# Sequence edits in a minibinder against a DUF1440 protein

The target was a DUF1440 domain-containing protein from the Terrabacteria group.

Target sequence: MANAYKKIIVTGIVGGFLGGAVKMGWEALLPPRTPKREEEPPPMTMLNQLHLPDSIKNATYHYNGNDIPLTVMGVHYGFSIANALFYAVLAEKYPKVTCLRGAIFGIVVNVAFHEYLLPMLKLTPKVEDLPKEERLSELFGHIVWMNTIDYVHEATK

Starting sequence of the 65-residue minibinder: ELSYAEIVFRFLRSFFRLLRRFRRGEISFDEFERRYDDIARRFADREIRFFPRLLRFFLHHHFGQ

Here is the predicted structure of the unmutated complex.
Amino acid sequence: MANAYKKIIVTGIVGGFLGGAVKMGWEALLPPRTPKREEEPPPMTMLNQLHLPDSIKNATYHYNGNDIPLTVMGVHYGFSIANALFYAVLAEKYPKVTCLRGAIFGIVVNVAFHEYLLPMLKLTPKVEDLPKEERLSELFGHIVWMNTIDYVHEATK
Amino acid sequence: ELSYAEIVFRFLRSFFRLLRRFRRGEISFDEFERRYDDIARRFADREIRFFPRLLRFFLHHHFGQ
Repeated sequence: MANAYKKIIVTGIVGGFLGGAVKMGWEALLPPRTPKREEEPPPMTMLNQLHLPDSIKNATYHYNGNDIPLTVMGVHYGFSIANALFYAVLAEKYPKVTCLRGAIFGIVVNVAFHEYLLPMLKLTPKVEDLPKEERLSELFGHIVWMNTIDYVHEATK
Repeated sequence: ELSYAEIVFRFLRSFFRLLRRFRRGEISFDEFERRYDDIARRFADREIRFFPRLLRFFLHHHFGQ
């Protein structure tokens, strides 16, 4: 029992952070929101819908010549860590959720969020209105995201 | 050491090659699963070893442009 708790915490925090970093790198190379559509990132759209002050929504931290968008990054990594914790809890109880090194779980998360939840909340366009290259980037971005999280989970065994 | 783009495109190339063999019936789902596990493990290992440079790559690409 104590070992399961430790495995969940390590997978959630380390896996979520590394997975989030991998997903951001993936999106930098293969953007799921191409510049030609000028789409606002869903975290920023969500913050606007919550009517948060501009000082919070646009918070930045200047580091080594760069302005890092703290609030958007916080939402991204917070979600990744929360998801990794959830995945680890499920994987301990239902080992089959690790099918294809977490890829199936990543596909499910992608479909549930980007094809249903986010369009329903008006955070993103309807999936049928998105270019195919952007949809593929989101799909494989979630696959490699979960491959990374599962890799950390396996390392805890 | 591989560049980040090479890590990503090696994953994609391996995956689509494997998927094509499965779609053609050349391998069973069990064999697809075993080979995908190998591909995914190699990708994750390369990403984790690339991690210090990944953060630099991200900062440059998203905030240095």

Every structure and every effect on binding reported here was predicted computationally, and none was measured.

## A5M, F16L and Y36F

Together, A5M and F16L in the binder's first helix and Y36F in its second were expected to hurt binding relative to the starting design. Neither sequence could be placed reliably on the target, so no contacts explained the difference. The starting design remained the reference, meaning the best design so far and the base for the next edits.

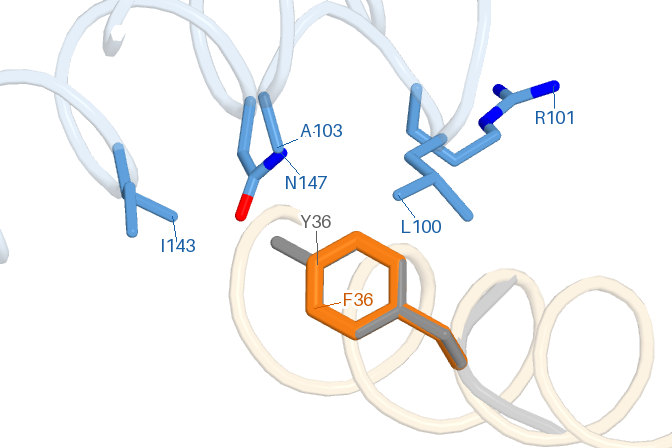
The Y36F edit, with the old side chain in gray, the new one in orange, and target Leu100, Arg101, Ala103, Ile143 and Asn147 in blue. Only one of the repeated predictions is pictured each time, with dashes for its possible hydrogen bonds; the discussion ignores those that don't recur across predictions.

## F43Y, D45L and F58L

The combination of F43Y, D45L and F58L was also expected to hurt. These edits added a hydroxyl, removed a negative charge and removed an aromatic ring, all in the second helix. The binding mode stayed uncertain, leaving the cause unclear, and the edits were dropped.

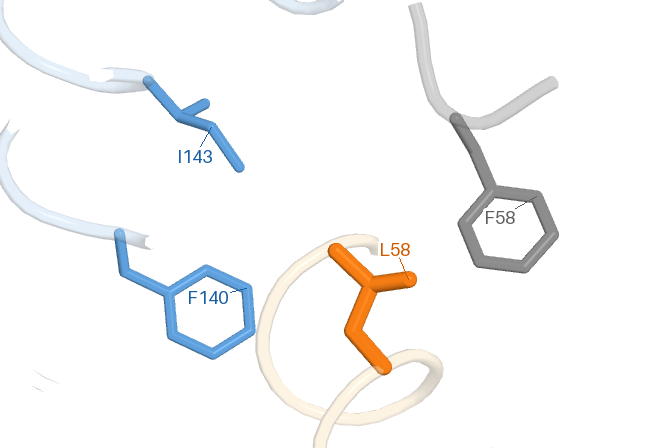
F58L near target Phe140 and Ile143, with the old binder superimposed on the new pose.

## E33L

On its own, E33L was expected to hurt. Exchanging this second-helix carboxylate for a hydrophobic side chain did not give the binder a well-defined position, so there were no dependable contacts to interpret. The reference stood.

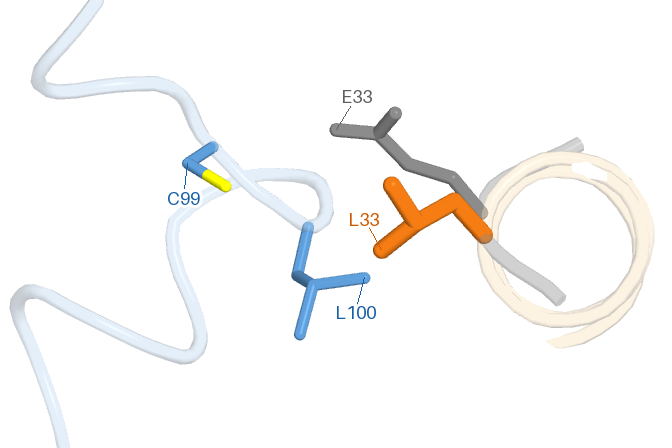
E33L beside target Cys99 and Leu100.

## A40H

A40H was likewise expected to hurt and was discarded. It put a bulkier, polar ring in place of a methyl group on the second helix. Crowding was a possible cause, but the complex was too uncertain to show it.

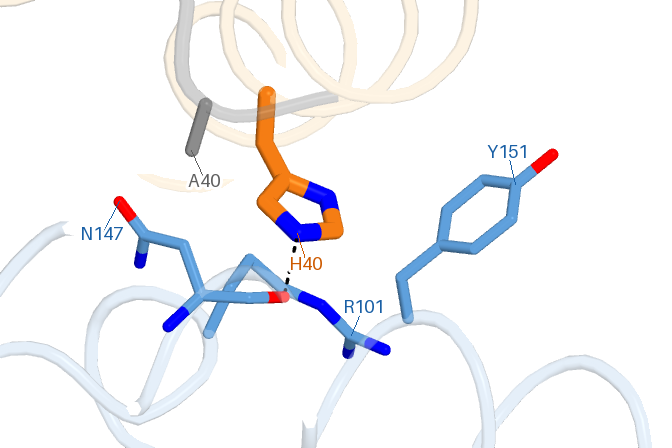
A40H with target Arg101, Asn147 and Tyr151.

## F11Y, E33I and A44V

Made together, F11Y, E33I and A44V were expected to help greatly. The binder now adopted a well-defined position. In its first helix, Tyr11 lay against target Trp26 and Val144. In its second, Ile33 met target Leu100, and Val44 sat against target Asn147, Thr148 and Tyr151.

Isoleucine and valine plausibly supplied nonpolar surface that glutamate and alanine could not, while tyrosine kept a ring beside the target tryptophan. No edit could be credited individually, and the earlier E33L result suggested that a hydrophobic residue at binder position 33 was not enough alone. All three were carried forward in the new reference.

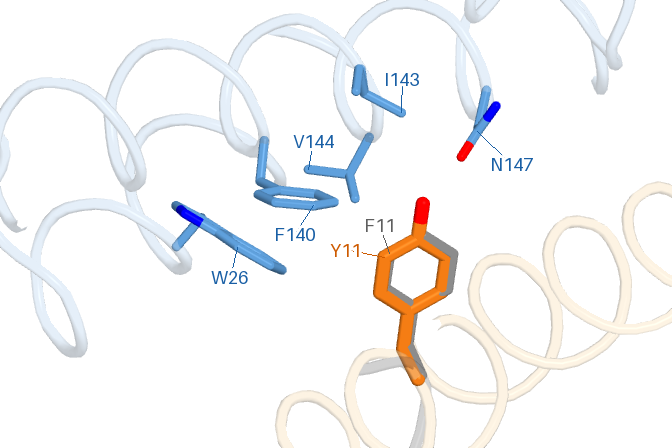
F11Y among target Trp26, Phe140, Ile143, Val144 and Asn147.

## F15Y, I33V and L59A

The set of F15Y, I33V and L59A was expected to hurt severely. Binder residues 15 and 33 kept their respective partners, target Phe140 and Leu100. Binder Leu59 had lacked a persistent contact, whereas Ala59 formed a backbone hydrogen bond to target Asn66, and binder Phe58 gained contact with target Ala21 and Gly25.

These gains did not explain the outcome. A hydroxyl beside a nonpolar ring or the smaller aliphatic side chains may have been costly, but their effects could not be separated. None was retained.

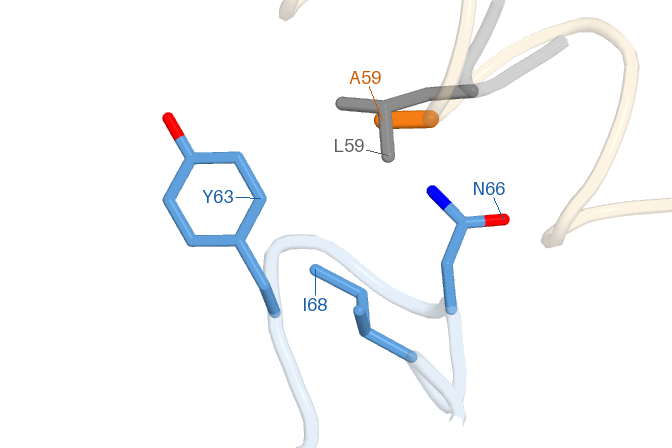
L59A with target Tyr63, Asn66 and Ile68.

## D45R

D45R, in the second helix, was expected to help. Binder Asp45 had both touched target Tyr151 and hydrogen-bonded to it, while Arg45 kept the packing without the bond. The longer side chain may have suited the aromatic ring better, or the charge reversal may have been favorable, though the contacts did not settle this. The design became the reference.

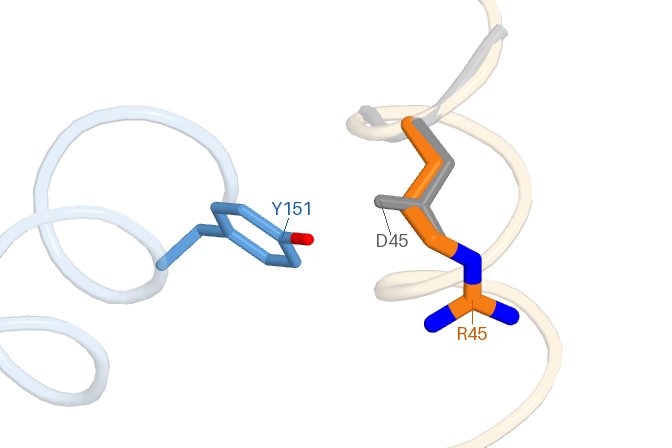
D45R next to target Tyr151.

## L19F

The first-helix edit L19F was expected to hurt substantially. Neither side chain consistently touched the target, yet binder Leu54 lost its contact with target Ala21. The effect was therefore probably indirect, perhaps because the larger ring disturbed the fit between the binder's helices. Leucine was kept.

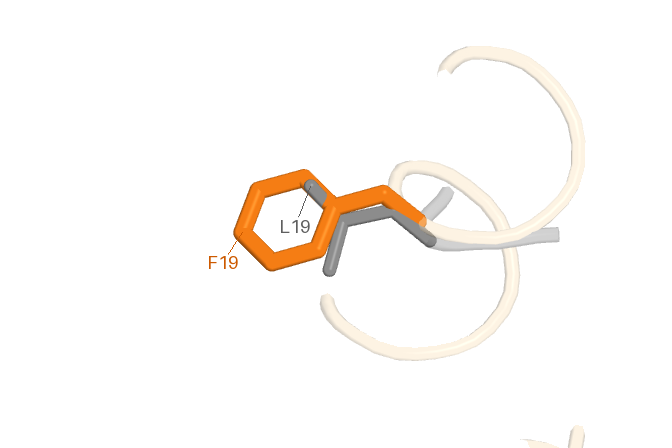
L19F, with no target residue near enough to be drawn.

## F9R, E31T and R41E

Combining F9R, E31T and R41E was expected to hurt badly. In the binder's first helix, Phe9 had rested against target Leu29 and Leu30, a hydrophobic patch that Arg9 no longer engaged. Binder residue 31 had no lasting target contact in either form. Binder Arg41 had formed a salt bridge with target Glu154 while lying near the like charge of target Arg101. Glu41 paired with that arginine instead and still touched target Tyr151.

Binder Phe43 also separated from target Trp26. Lost hydrophobic packing and the exchanged salt bridge were both possible causes, and the design was set aside.

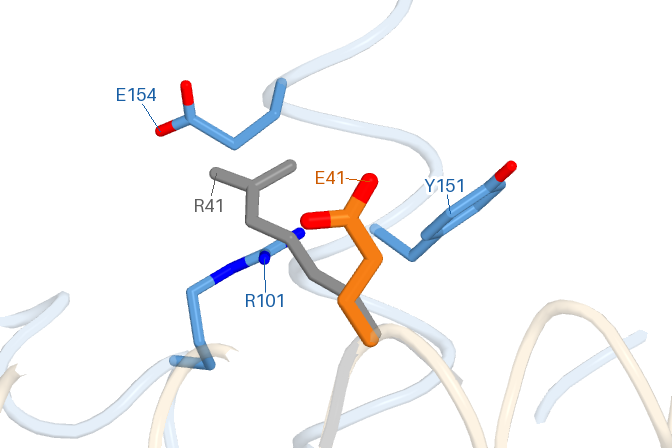
R41E with target Arg101, Tyr151 and Glu154.

## E47Q

E47Q was expected to hurt markedly. Both side chains reached from the second helix to target Val22, and binder Leu54 even gained a contact with target Gly25. Because glutamine is close to glutamate in size, the missing charge was a possible cause, but the contacts offered no explanation. The reference was unchanged.

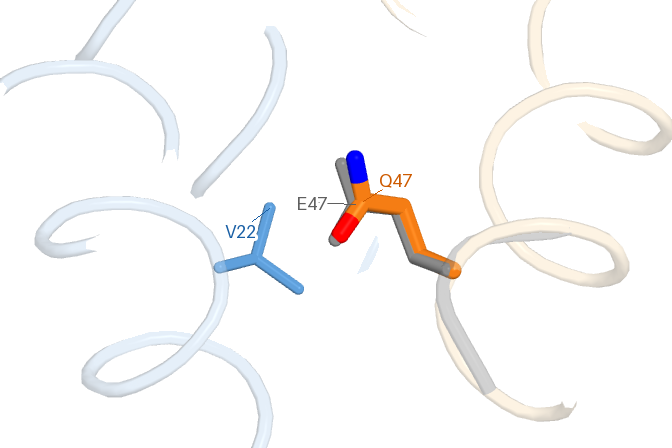
E47Q beside target Val22.

## R41E alone

In isolation, R41E was expected to hurt considerably. Binder Glu41 again traded the salt bridge with target Glu154 for one with target Arg101 and stayed against target Tyr151. Binder Tyr4 gained a hydrogen bond to the backbone of target Gly25 and a contact with target Leu29.

Relieving an apparent repulsion thus brought no net benefit, possibly because the original salt bridge was worth more in this reference. The edit was rejected.

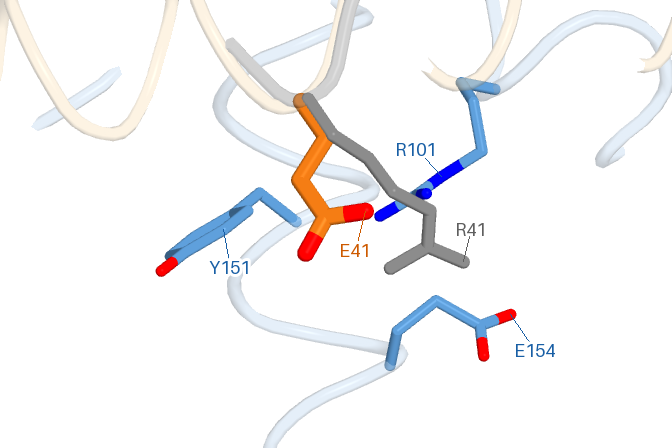
The single edit R41E near target Arg101, Tyr151 and Glu154.

## A5D

Near the start of the first helix, A5D was expected to hurt greatly. Binder Ala5 had sat against target Leu29, which Asp5 only grazed. Binder Phe9 also lost target Leu30, and binder Arg41 lost target Tyr151. A carboxylate is costly to strip of water and probably suited this leucine surface poorly. Alanine stayed.

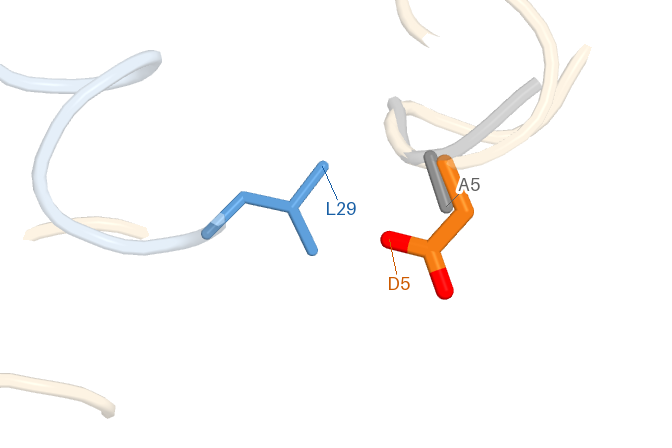
A5D next to target Leu29.

## E47S

E47S was expected to hurt, though less than E47Q. The short serine scarcely reached target Val22, and the binder shifted. Its Ile48 gained contact with target Leu18, but its Tyr4 lost a hydrogen bond to the backbone of target Trp26. Binder Phe9 and Phe51 also parted from target Leu30 and Phe17, respectively.

Both replacements of binder Glu47 removed a negative charge, consistent with a role for that charge. Glutamate was retained.

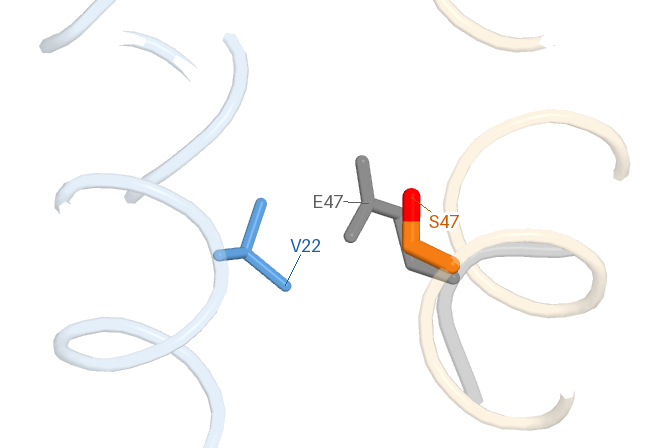
E47S with target Val22.

## F58Y

F58Y, late in the second helix, was expected to help. Binder Phe58 had contacted target Met24, and Tyr58 kept that contact while extending to target Met73. Elsewhere, binder Tyr4, Ile48 and Phe63 gained target Leu29, Leu18 and Asn66, respectively, while binder Phe57 left target Ala28.

Flexible methionine side chains fit well around aromatic rings, so the benefit may have come from this broader packing or from the adjustments along the interface. The edit entered the reference.

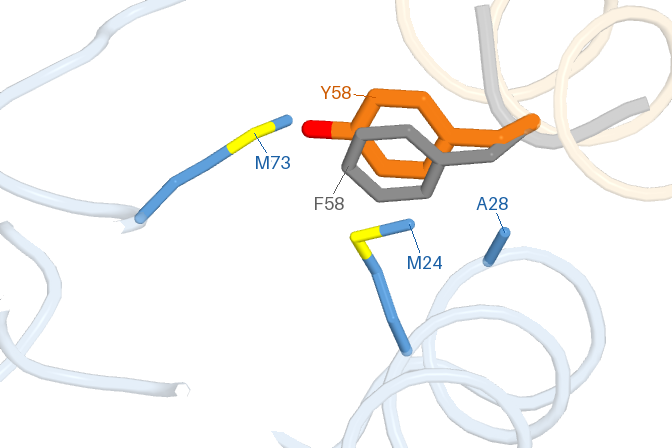
F58Y among target Met24, Ala28 and Met73.

## I48L

I48L was expected to make little difference. Leucine lay against target Leu18 and Tyr151 as isoleucine had, suggesting that this second-helix site accepted either branching pattern in a hydrophobic side chain of this size. The reference kept Ile48.

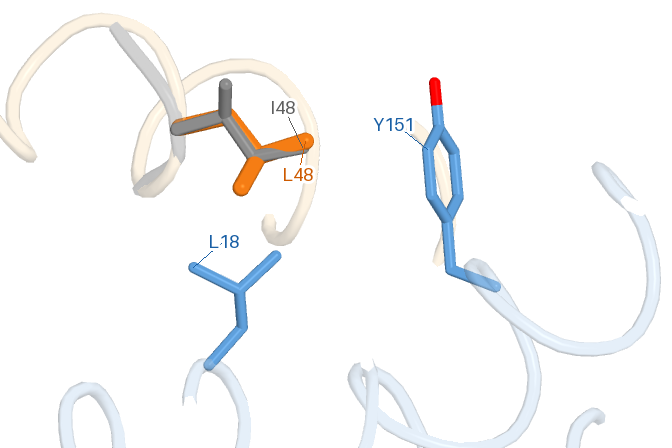
I48L with target Leu18 and Tyr151.

## R41E in the F58Y background

With F58Y in place, R41E was expected to leave binding about the same. Binder Glu41 again replaced the repulsion from target Arg101 with a salt bridge and remained against target Tyr151. However, binder Asp37 lost its own bridge to that arginine, and binder Ile48 lost target Leu18.

In this reference, binder Arg41 had no salt bridge with target Glu154 to give up, which may explain why the earlier penalty disappeared. The edit was not adopted.

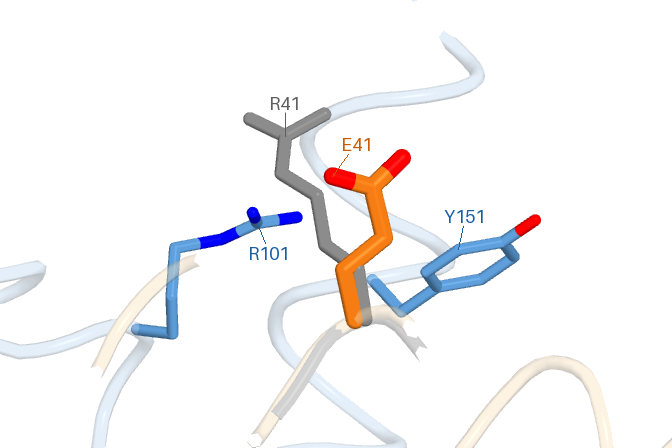
R41E beside target Arg101 and Tyr151.

## Y58E

Y58E was expected neither to help nor to hurt appreciably. Binder Glu58 gave up target Met73, kept target Met24 and reached target Ala21. It also hydrogen-bonded to target Tyr77 and the backbone of target Gly25.

The surrounding packing rearranged. Binder Phe9 met target Leu29 as binder Tyr4 and Phe57 left it, binder Leu54 gained target Val22, and binder Leu55 moved from target Tyr63 to target Phe17. The new interactions apparently balanced those lost, so a ring was not essential here. The reference retained Tyr58.

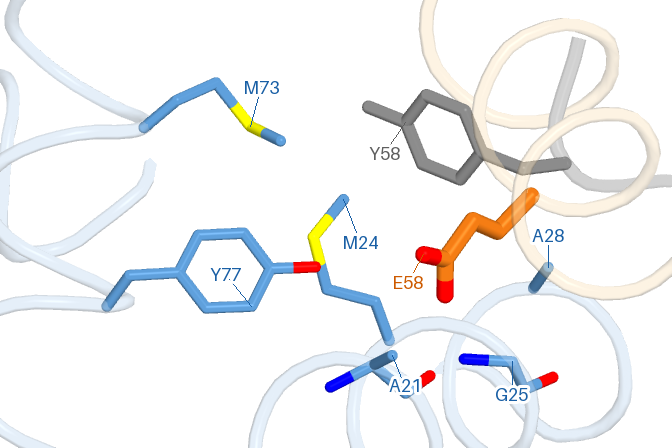
Y58E with target Ala21, Met24, Gly25, Ala28, Met73 and Tyr77.

## F57I

The second-helix edit F57I was expected to hurt severely. Binder Phe57 had reached target Leu29, whereas Ile57 had no stable partner on the target. Binder Tyr4 also lost its hydrogen bond to the backbone of target Val22, and binder Ile48 and Leu55 lost target Leu18 and Tyr63, respectively. The longer reach of the ring probably helped seat this part of the binder, and phenylalanine was kept.

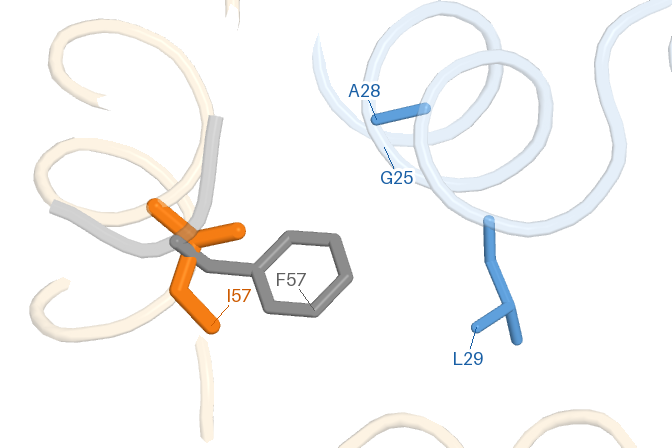
F57I near target Gly25, Ala28 and Leu29.

## L12M, F15M and F51Y

Jointly, L12M, F15M and F51Y were expected to hurt greatly. In the reference, binder Leu12 had touched target Trp26 and Phe140, binder Phe15 had shared target Phe140, and binder Phe51 had covered target Phe17 and Leu18. After the edits, the binder could no longer be placed reliably. Flexible methionines or a hydroxyl in a nonpolar patch could have been responsible, but no edit was isolated. All three were dropped.

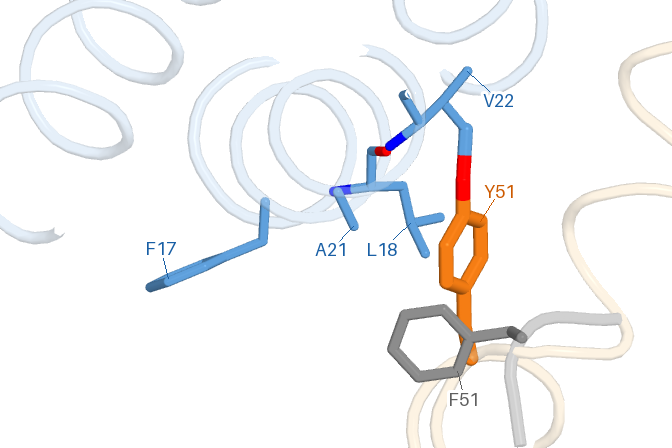
F51Y among target Phe17, Leu18, Ala21 and Val22.

## Final design

The best design was the reference established by F58Y, which carried F11Y, E33I, A44V, D45R and F58Y. It had a confidently modelled interface and was expected to bind far better than the starting design.

Final sequence: ELSYAEIVFRYLRSFFRLLRRFRRGEISFDEFIRRYDDIARRFVRREIRFFPRLLRFYLHHHFGQ

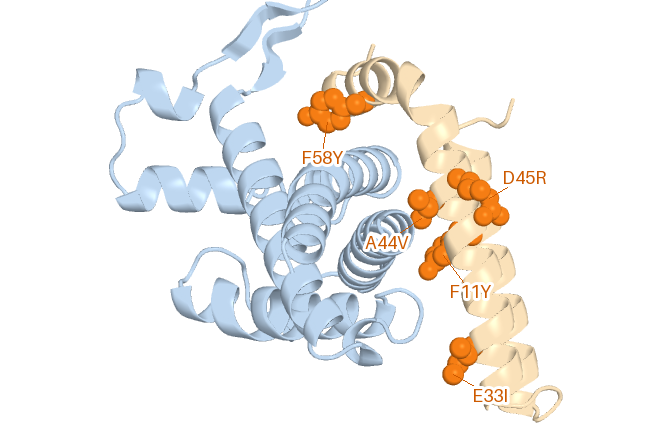
The final complex, with the target in pale blue, the binder in pale orange and the side chains that differ from the start as orange spheres.

## What the predictions favored for this target

The predictions favored two helices presenting a broad, mostly hydrophobic face. On the binder's first helix, Tyr11, Leu12, Phe15 and Phe16 covered the target patch formed by Trp26, Phe140 and Val144, while binder Tyr4, Ala5 and Val8 gathered around target Leu29. On the second, branched nonpolar side chains were favored: Ile33 at target Leu100, Val44 at target Asn147, Thr148 and Tyr151, and either isoleucine or leucine at position 48 beside target Leu18. Binder Tyr11, Ile33 and Val44 were supported only as a group.

Further along the binder, Phe51 covered target Phe17 and Leu18, and position 57 strongly preferred phenylalanine to isoleucine. Position 58, beside target Met24, favored side chains that combined packing with a polar tip, with tyrosine and glutamate faring about equally. Among the binder's charged residues, the predictions preferred Arg45 to aspartate at target Tyr151, and Glu47 to glutamine or serine at target Val22.

The predictions argued against placing a charge at binder position 5 beside target Leu29, enlarging binder Leu19 to phenylalanine away from the interface, or changing binder Leu12, Phe15 and Phe51 together to more flexible or polar residues. Reversing the charge of binder Arg41 to pair with target Arg101 was at best neutral, so a new salt bridge alone was a poor guide to predicted binding.